Redesigning a nanobody against the PkDa repeat protein

The target, the PkDa repeat protein from Eggerthella sp. (possibly a single domain of it): MVSATLTSCAASDTGSRTPVTSSDQKEAAASDMTVTVSVESSAADGSVSAETSVSLPEGASAYDALMACGLDVVSESSQYGQYVSAIDGLAAGDHGDMSGWMFSVNGEAGQEACDKCKLQDGDTVLWSYSV

The starting nanobody: QVKLEESGGGLVQAGGSLRLSCAASGRTFGFNAMGWFRQTPGKERELVAAINLFGGRTHYADSVKGRFTISRDNAKSTVYLQMNSLKPEDTAVYYCAALGPGLKVYYWGPGTQVTVSS

The predicted pose of the binder on its target:
């Protein structure tokens, strides 16, 4: 099932004349949940800003949601978990030695690595650049 | 879930050196930096030094620049604060902290006393 709620990732089924069984096409990994991912950088210069509704498999993480947004995400894997170091060219350190990206889920700051923070249907994930 | 364990505090004469260590344990965590704060009685904790665990970028308070060096050993999940040319004004409880961007503190260590005698 494809959910297109709003924003730039909308998909619609515009069946025209001949219905075709679509067992093999982009039944994109239709998911049991939809989350909203917001990305903002107003603390720096606002150069990266997006809001995207994404469909994800049950059990997906905050990292999975970000990776599904069609943004240019740079991340590093470590013994600590995944670390997002840049989004659309805005990188950690670009606006001060300790500047960088962090996330929250439904207004609560993430305290686990983003790849371990499981989401639920209807969650709002905010990625914000802090300086 | 994440524990910070400090070591290396103590009594030292002015002009001397100490090396503090802070080990982070836990399986996964959302912080990307570690650092040291210090506190004297009646004052707020103040940042001393911080290091980014992924790029190694460092930050120092003006009062310690050139005298203190923060470093890391990611394989041991440990950061170090080398404190040289110590002054009585450096006397404080030093706290390790696990940090996020913008110096947001996720976890504090229990603190270790550093006393610099004149």

The site on the target includes the aromatic Tyr80 and Tyr83, a stretch from Ala92 to Met102 bearing Asp97 and Met98, and a loop around Gln111 and Glu112. Numbering runs sequentially along each chain and follows no antibody scheme. Every structure and binding effect described here is predicted by computer, not measured. Each trial modifies the template, meaning the best design so far.

What happens with N52D and G102D? Predicted affinity decreases sharply, and the template stays. In it, binder Asn52 grazes target Tyr83 and Met98, while binder Gly102 forms a backbone-to-backbone hydrogen bond with that methionine. The variant cannot be placed reliably, but an aspartate at 102 may crowd this close approach of the two chains.

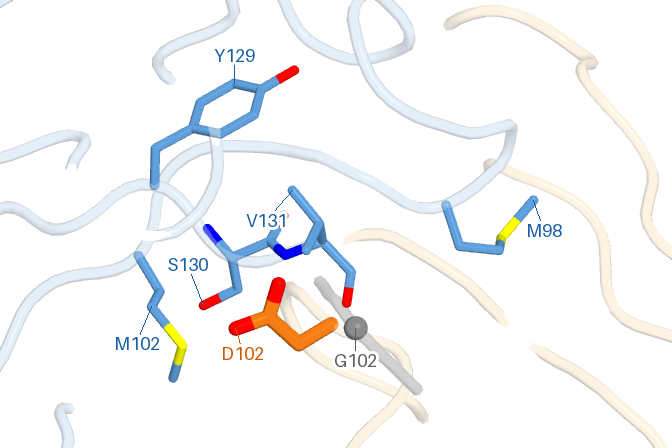
G102D, with the variant overlaid on the template's pose, near target Met98, Met102 and Val131 (old side chain gray, new one orange, target residues blue). Throughout, dashed lines are the polar contacts of just the one model drawn; the text follows the consensus of the predictions, so the two can differ.

How do F29L and N32R fare? Predicted binding is far weaker, so both are dropped. They remove the binder's Phe29 ring from target Tyr80, and its Asn32 amide, which hydrogen-bonds to target Tyr83. No dependable structure emerges; leucine may cover Tyr80 less well, or arginine may be too long for the space.

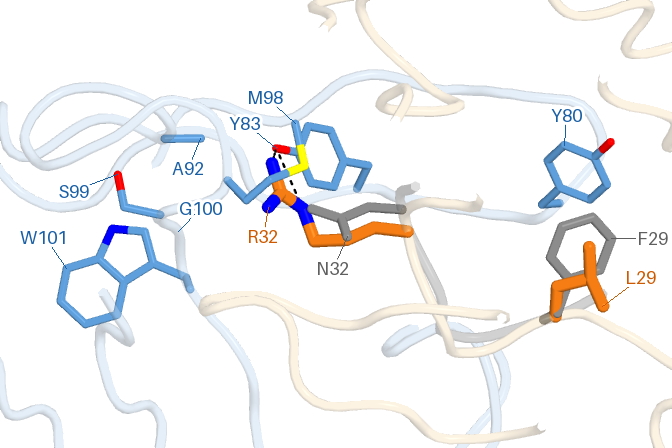
F29L and N32R beside target Tyr80, Tyr83 and Met98.

What about L53Y with G102L? The pair brings a large decrease in predicted affinity and is discarded. In the template, Leu53 rests against target Tyr80 and Gly102 bonds to the target backbone. The new contacts are uncertain, though another loss involving binder position 102 suggests little room for a side chain there.

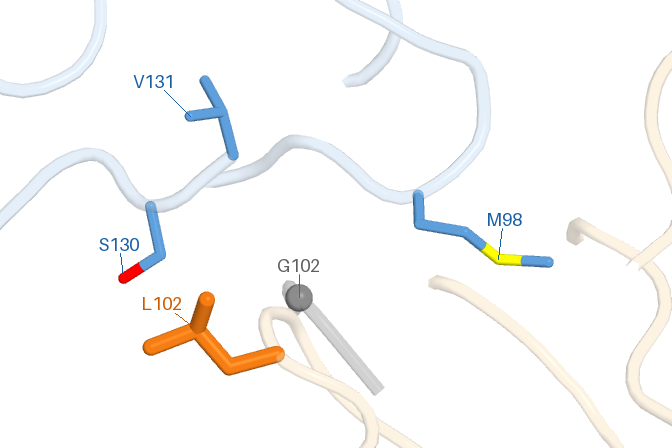
G102L near target Met98, Ser130 and Val131.

What do F29I and R57K do? Predicted affinity decreases, leaving the template unchanged. Binder residue 29 shifts from target Tyr80 to Glu112, and binder Thr28 loses target Lys116. The binder's Arg57 hydrogen-bonds to the backbone of target Ala92 and Asp97, whereas lysine only brushes that loop. Lysine keeps the charge but lacks the branched guanidinium group that probably suits these bonds.

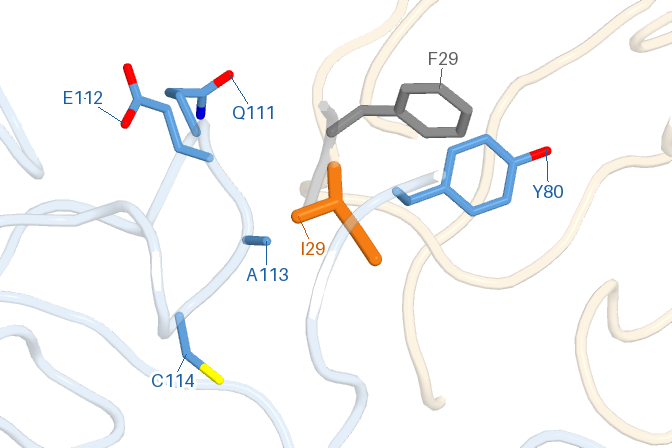
F29I with target Tyr80, Gln111 and Glu112.

How does the design respond to L53M and L103P? Predicted binding is weaker, and neither is kept. The template's Leu53 and Leu103 lie against target Tyr80 and Met98, respectively. With the variant's position unresolved, one possibility is that proline distorts CDR3 next to the backbone bond made by binder Gly102.

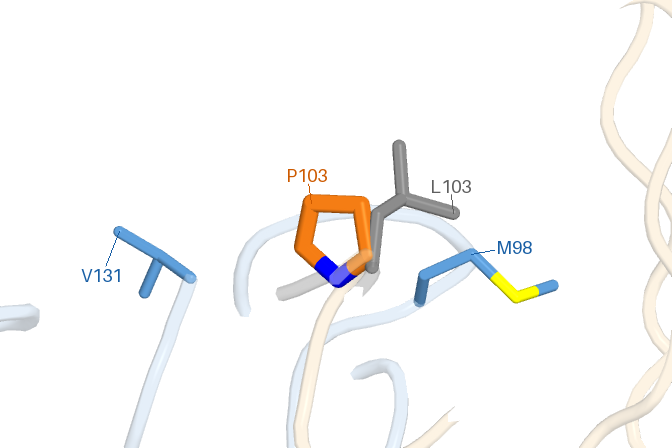
L103P, overlaid on the template's pose, near target Met98 and Val131.

What follows from G30V and N52T? Predicted affinity increases, and this becomes the template. Binder Val30 trades glycine's backbone hydrogen bond with target Gln111 for packing against Gln111 and Glu112. Binder Thr52 settles against target Met98, which asparagine only skims. The added nonpolar surface plausibly outweighs the binder's losses elsewhere: Thr28 against target Lys116, Asn74's hydrogen bond to target Gln79, and Ser77's packing against target Tyr80.

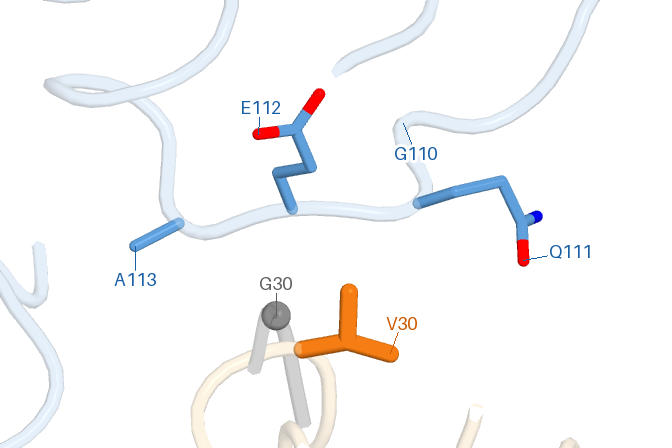
G30V beside target Gly110, Gln111, Glu112 and Ala113.

What is the effect of F29Y with Y106F? Predicted binding is stronger, and both replacements are carried forward. Binder Tyr29 keeps an aromatic ring against target Tyr80. Binder Phe106 engages target Met102, which the former Tyr106 hardly reaches, while binder Lys104 lets go of it. The binder's Arg57 also gains packing with target Ala92. A phenyl ring suits a nonpolar methionine, but either replacement could account for the gain.

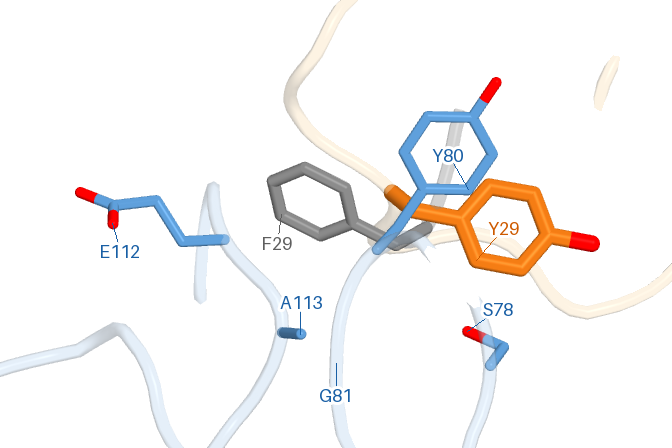
F29Y near target Ser78, Tyr80 and Glu112.

How do R57Y and F106Y compare with the template? Predicted affinity decreases steeply, and the pair is set aside. It removes the binder arginine that lies along target Ala92, Gly93 and Asp97, and restores a hydroxyl to the ring facing target Met102. Either could matter, as the variant has no trustworthy pose to inspect.

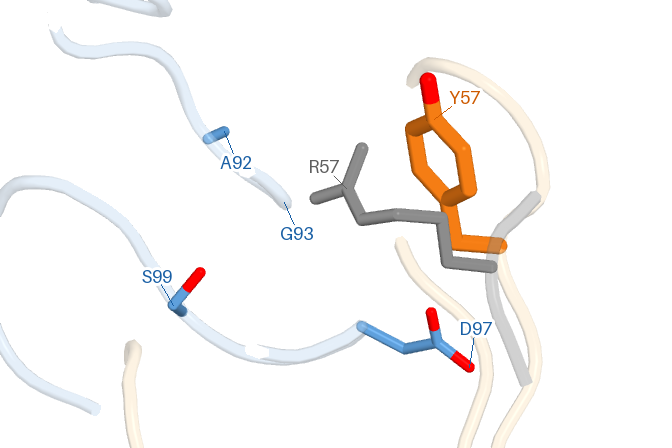
R57Y beside target Ala92, Gly93, Asp97 and Ser99.

And R57Y paired with R27E? Predicted binding is much weaker, so the template stands. Binder Tyr57 keeps target Ala92 but loses Gly93 and Asp97, including the hydrogen bond to the latter's backbone. Binder residue 27 goes from grazing target Tyr80 to no stable contact. Losing Arg57 seems the likelier cause, though the charge reversal at 27 may contribute.

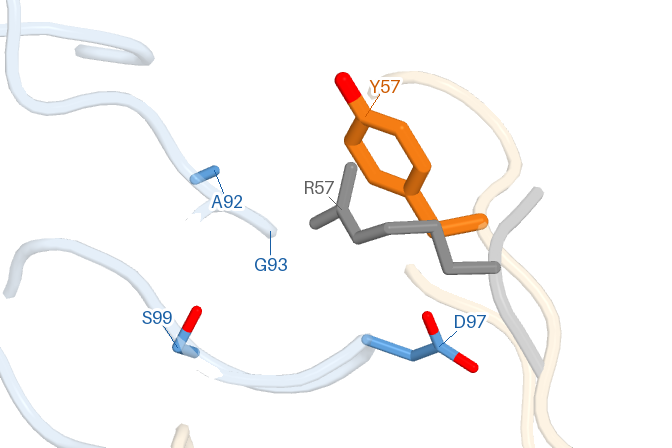
R57Y with target Ala92, Gly93 and Asp97.

What comes of V30G and T52N? Predicted affinity decreases, so valine and threonine remain. Their packing, against target Gly110 to Glu112 and target Met98 respectively, fades to glancing contact in the variant, and binder Arg57 loses its packing with target Ala92. Binder His59 gains a hydrogen bond to target Asp97 and binder Lys104 regains target Met102, apparently without making up the difference.

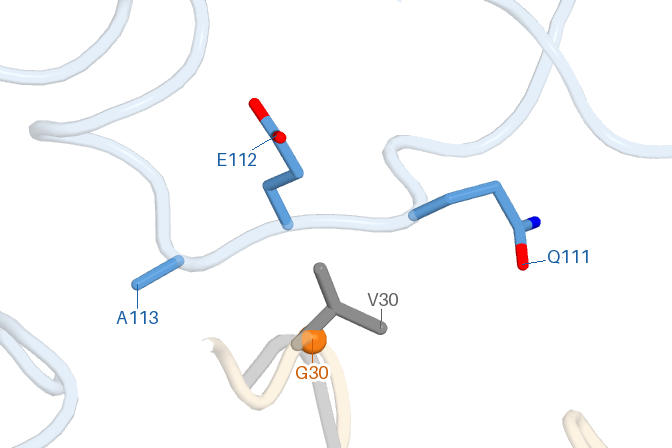
V30G, with the old binder overlaid on the new pose, near target Gln111, Glu112 and Ala113.

What do R57N and G102T bring? Far weaker predicted binding results, and neither is adopted. The template's Arg57 and Gly102 both hydrogen-bond to the target backbone, at Asp97 and Met98. The variant's placement is too uncertain to settle the cause, but asparagine may fall short of the loop and threonine may crowd it.

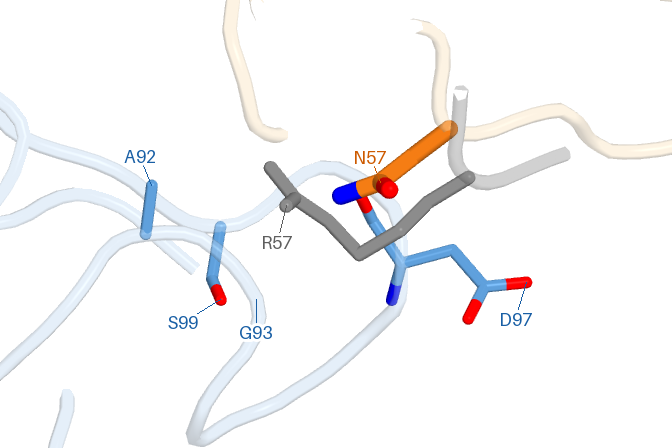
R57N near target Ala92, Gly93, Asp97 and Ser99.

Where do T28R and L103V lead? Predicted affinity is essentially unchanged, and the template is retained. Binder Thr28, by now resting on target Glu112, gives way to an arginine that just brushes target Tyr80. Binder Val103 meets target Met98 as leucine does, suggesting that a smaller hydrophobic side chain can serve there.

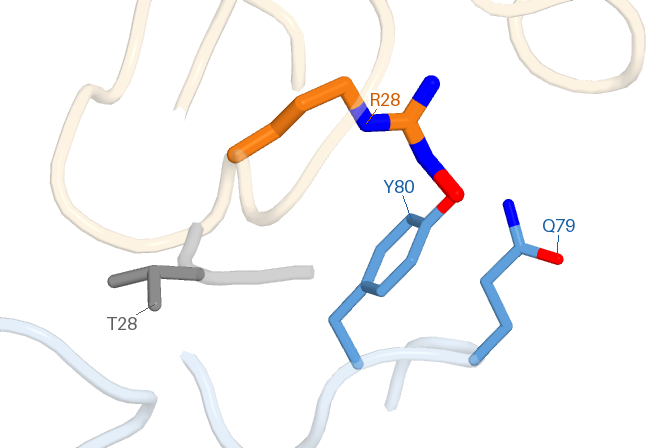
T28R, with the old binder overlaid on the new pose, beside target Gln79 and Tyr80.

How do T52L and F54Q turn out? Predicted affinity decreases greatly, and both are dropped. Binder Leu52 still meets target Met98, but binder Gln54 keeps only target Ser78, where phenylalanine also covers Glu76 and Tyr83. Binder Arg57 loses its packing with target Ala92 and Gly93, although binder His59 gains a hydrogen bond to target Asp97. A flexible amide probably substitutes poorly for the broad ring, and the larger leucine may displace its neighbours.

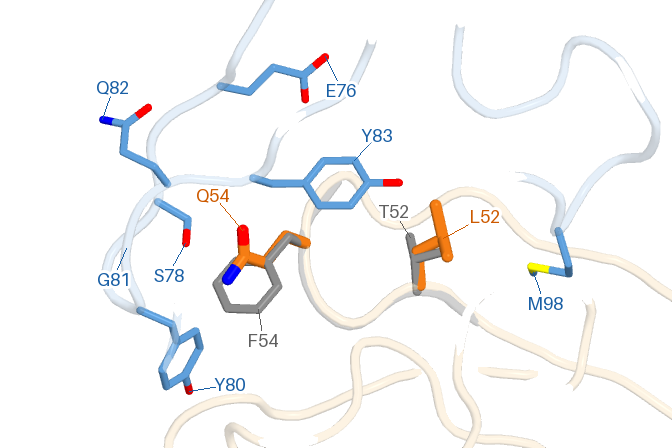
F54Q and T52L, with the old binder overlaid on the new pose, near target Glu76, Ser78, Tyr83 and Met98.

What results from T28N and G55E? Predicted binding is stronger, making this the template. Binder Asn28 lies against target Glu112 as threonine does. Where glycine has no lasting contact, binder Glu55 rests against target Tyr83 and hydrogen-bonds to it, while binder Asn32 loses its own bond to that residue. A carboxylate is a good acceptor for a tyrosine hydroxyl, which may explain the gain, though neither replacement is tested alone.

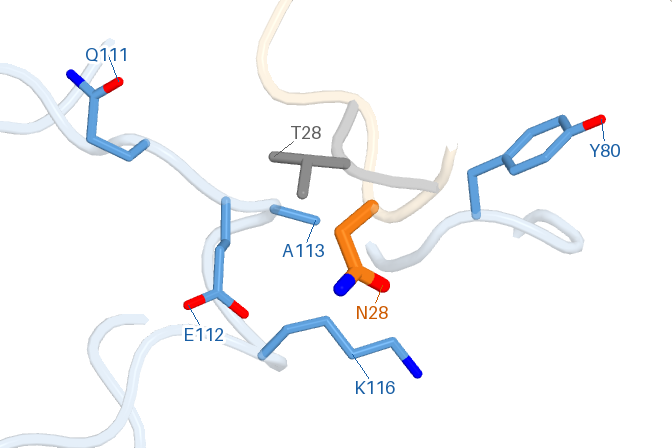
T28N beside target Tyr80, Glu112 and Lys116.

What about A50F with E55F? Predicted affinity decreases sharply, and the template stays. Binder Phe50 keeps alanine's contact with target Met98 and adds Asp97, while binder Phe55 leaves target Tyr83 for Glu76, giving up the hydrogen bond. The binder's CDR1 also rearranges: Tyr29 moves from target Tyr80 to Gln111 and Glu112, Asn28 moves from target Glu112 to Tyr80, and Val30 loses target Gln111. The two bulky rings may push the nanobody out of position.

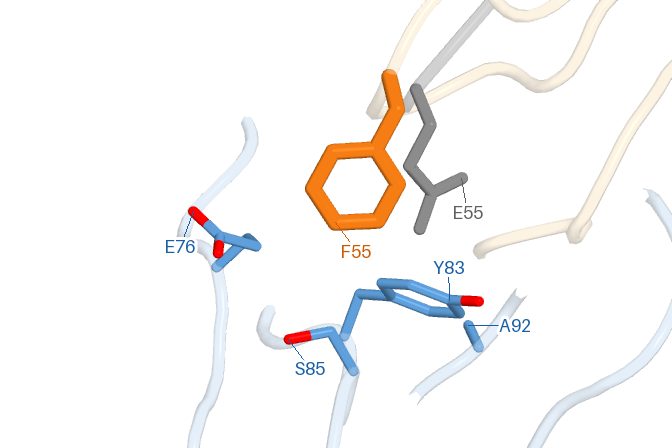
E55F near target Glu76, Tyr83, Ser85 and Ala92.

The best design overall carries T28N, F29Y, G30V, N52T, G55E and Y106F. Its predicted binding is far stronger than that of the start, and its interface is modelled with confidence.

The final nanobody: QVKLEESGGGLVQAGGSLRLSCAASGRNYVFNAMGWFRQTPGKERELVAAITLFEGRTHYADSVKGRFTISRDNAKSTVYLQMNSLKPEDTAVYYCAALGPGLKVFYWGPGTQVTVSS

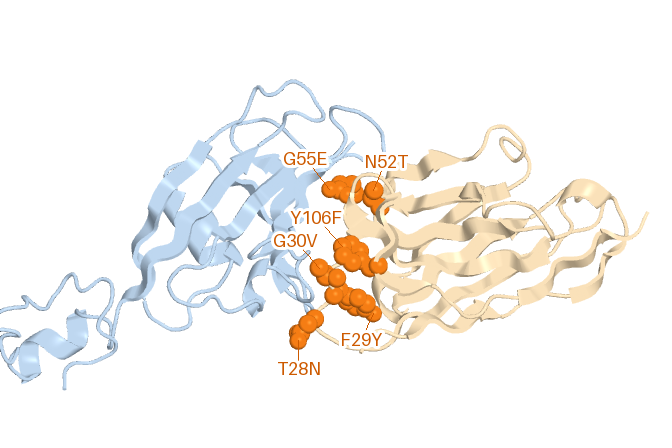
The whole final complex, with the target pale blue, the binder pale orange and the side chains that differ from the start as orange spheres.

What does this target want from a binder? The predictions favor nonpolar surface around its two methionines, with binder Ala50, Thr52 and leucine or valine at 103 against target Met98, and binder Pro101 and Phe106 against target Met102. For the target's tyrosines, they favor an aromatic ring at binder position 29 facing Tyr80, and binder Asn32, Phe54 and a hydrogen-bonding Glu55 facing Tyr83. Binder Val30 suits the target's Gln111 and Glu112, while binder Arg57 and Gly102 supply hydrogen bonds to the target backbone. Binder position 28 appears tolerant.

The predictions disfavor replacing the binder's Arg57, even with lysine, adding a side chain at 102, losing the rings at 29 or 54, putting proline at 103, or placing bulky rings at 50 and 55. Because every trial pairs two replacements, these preferences for single positions remain inferences.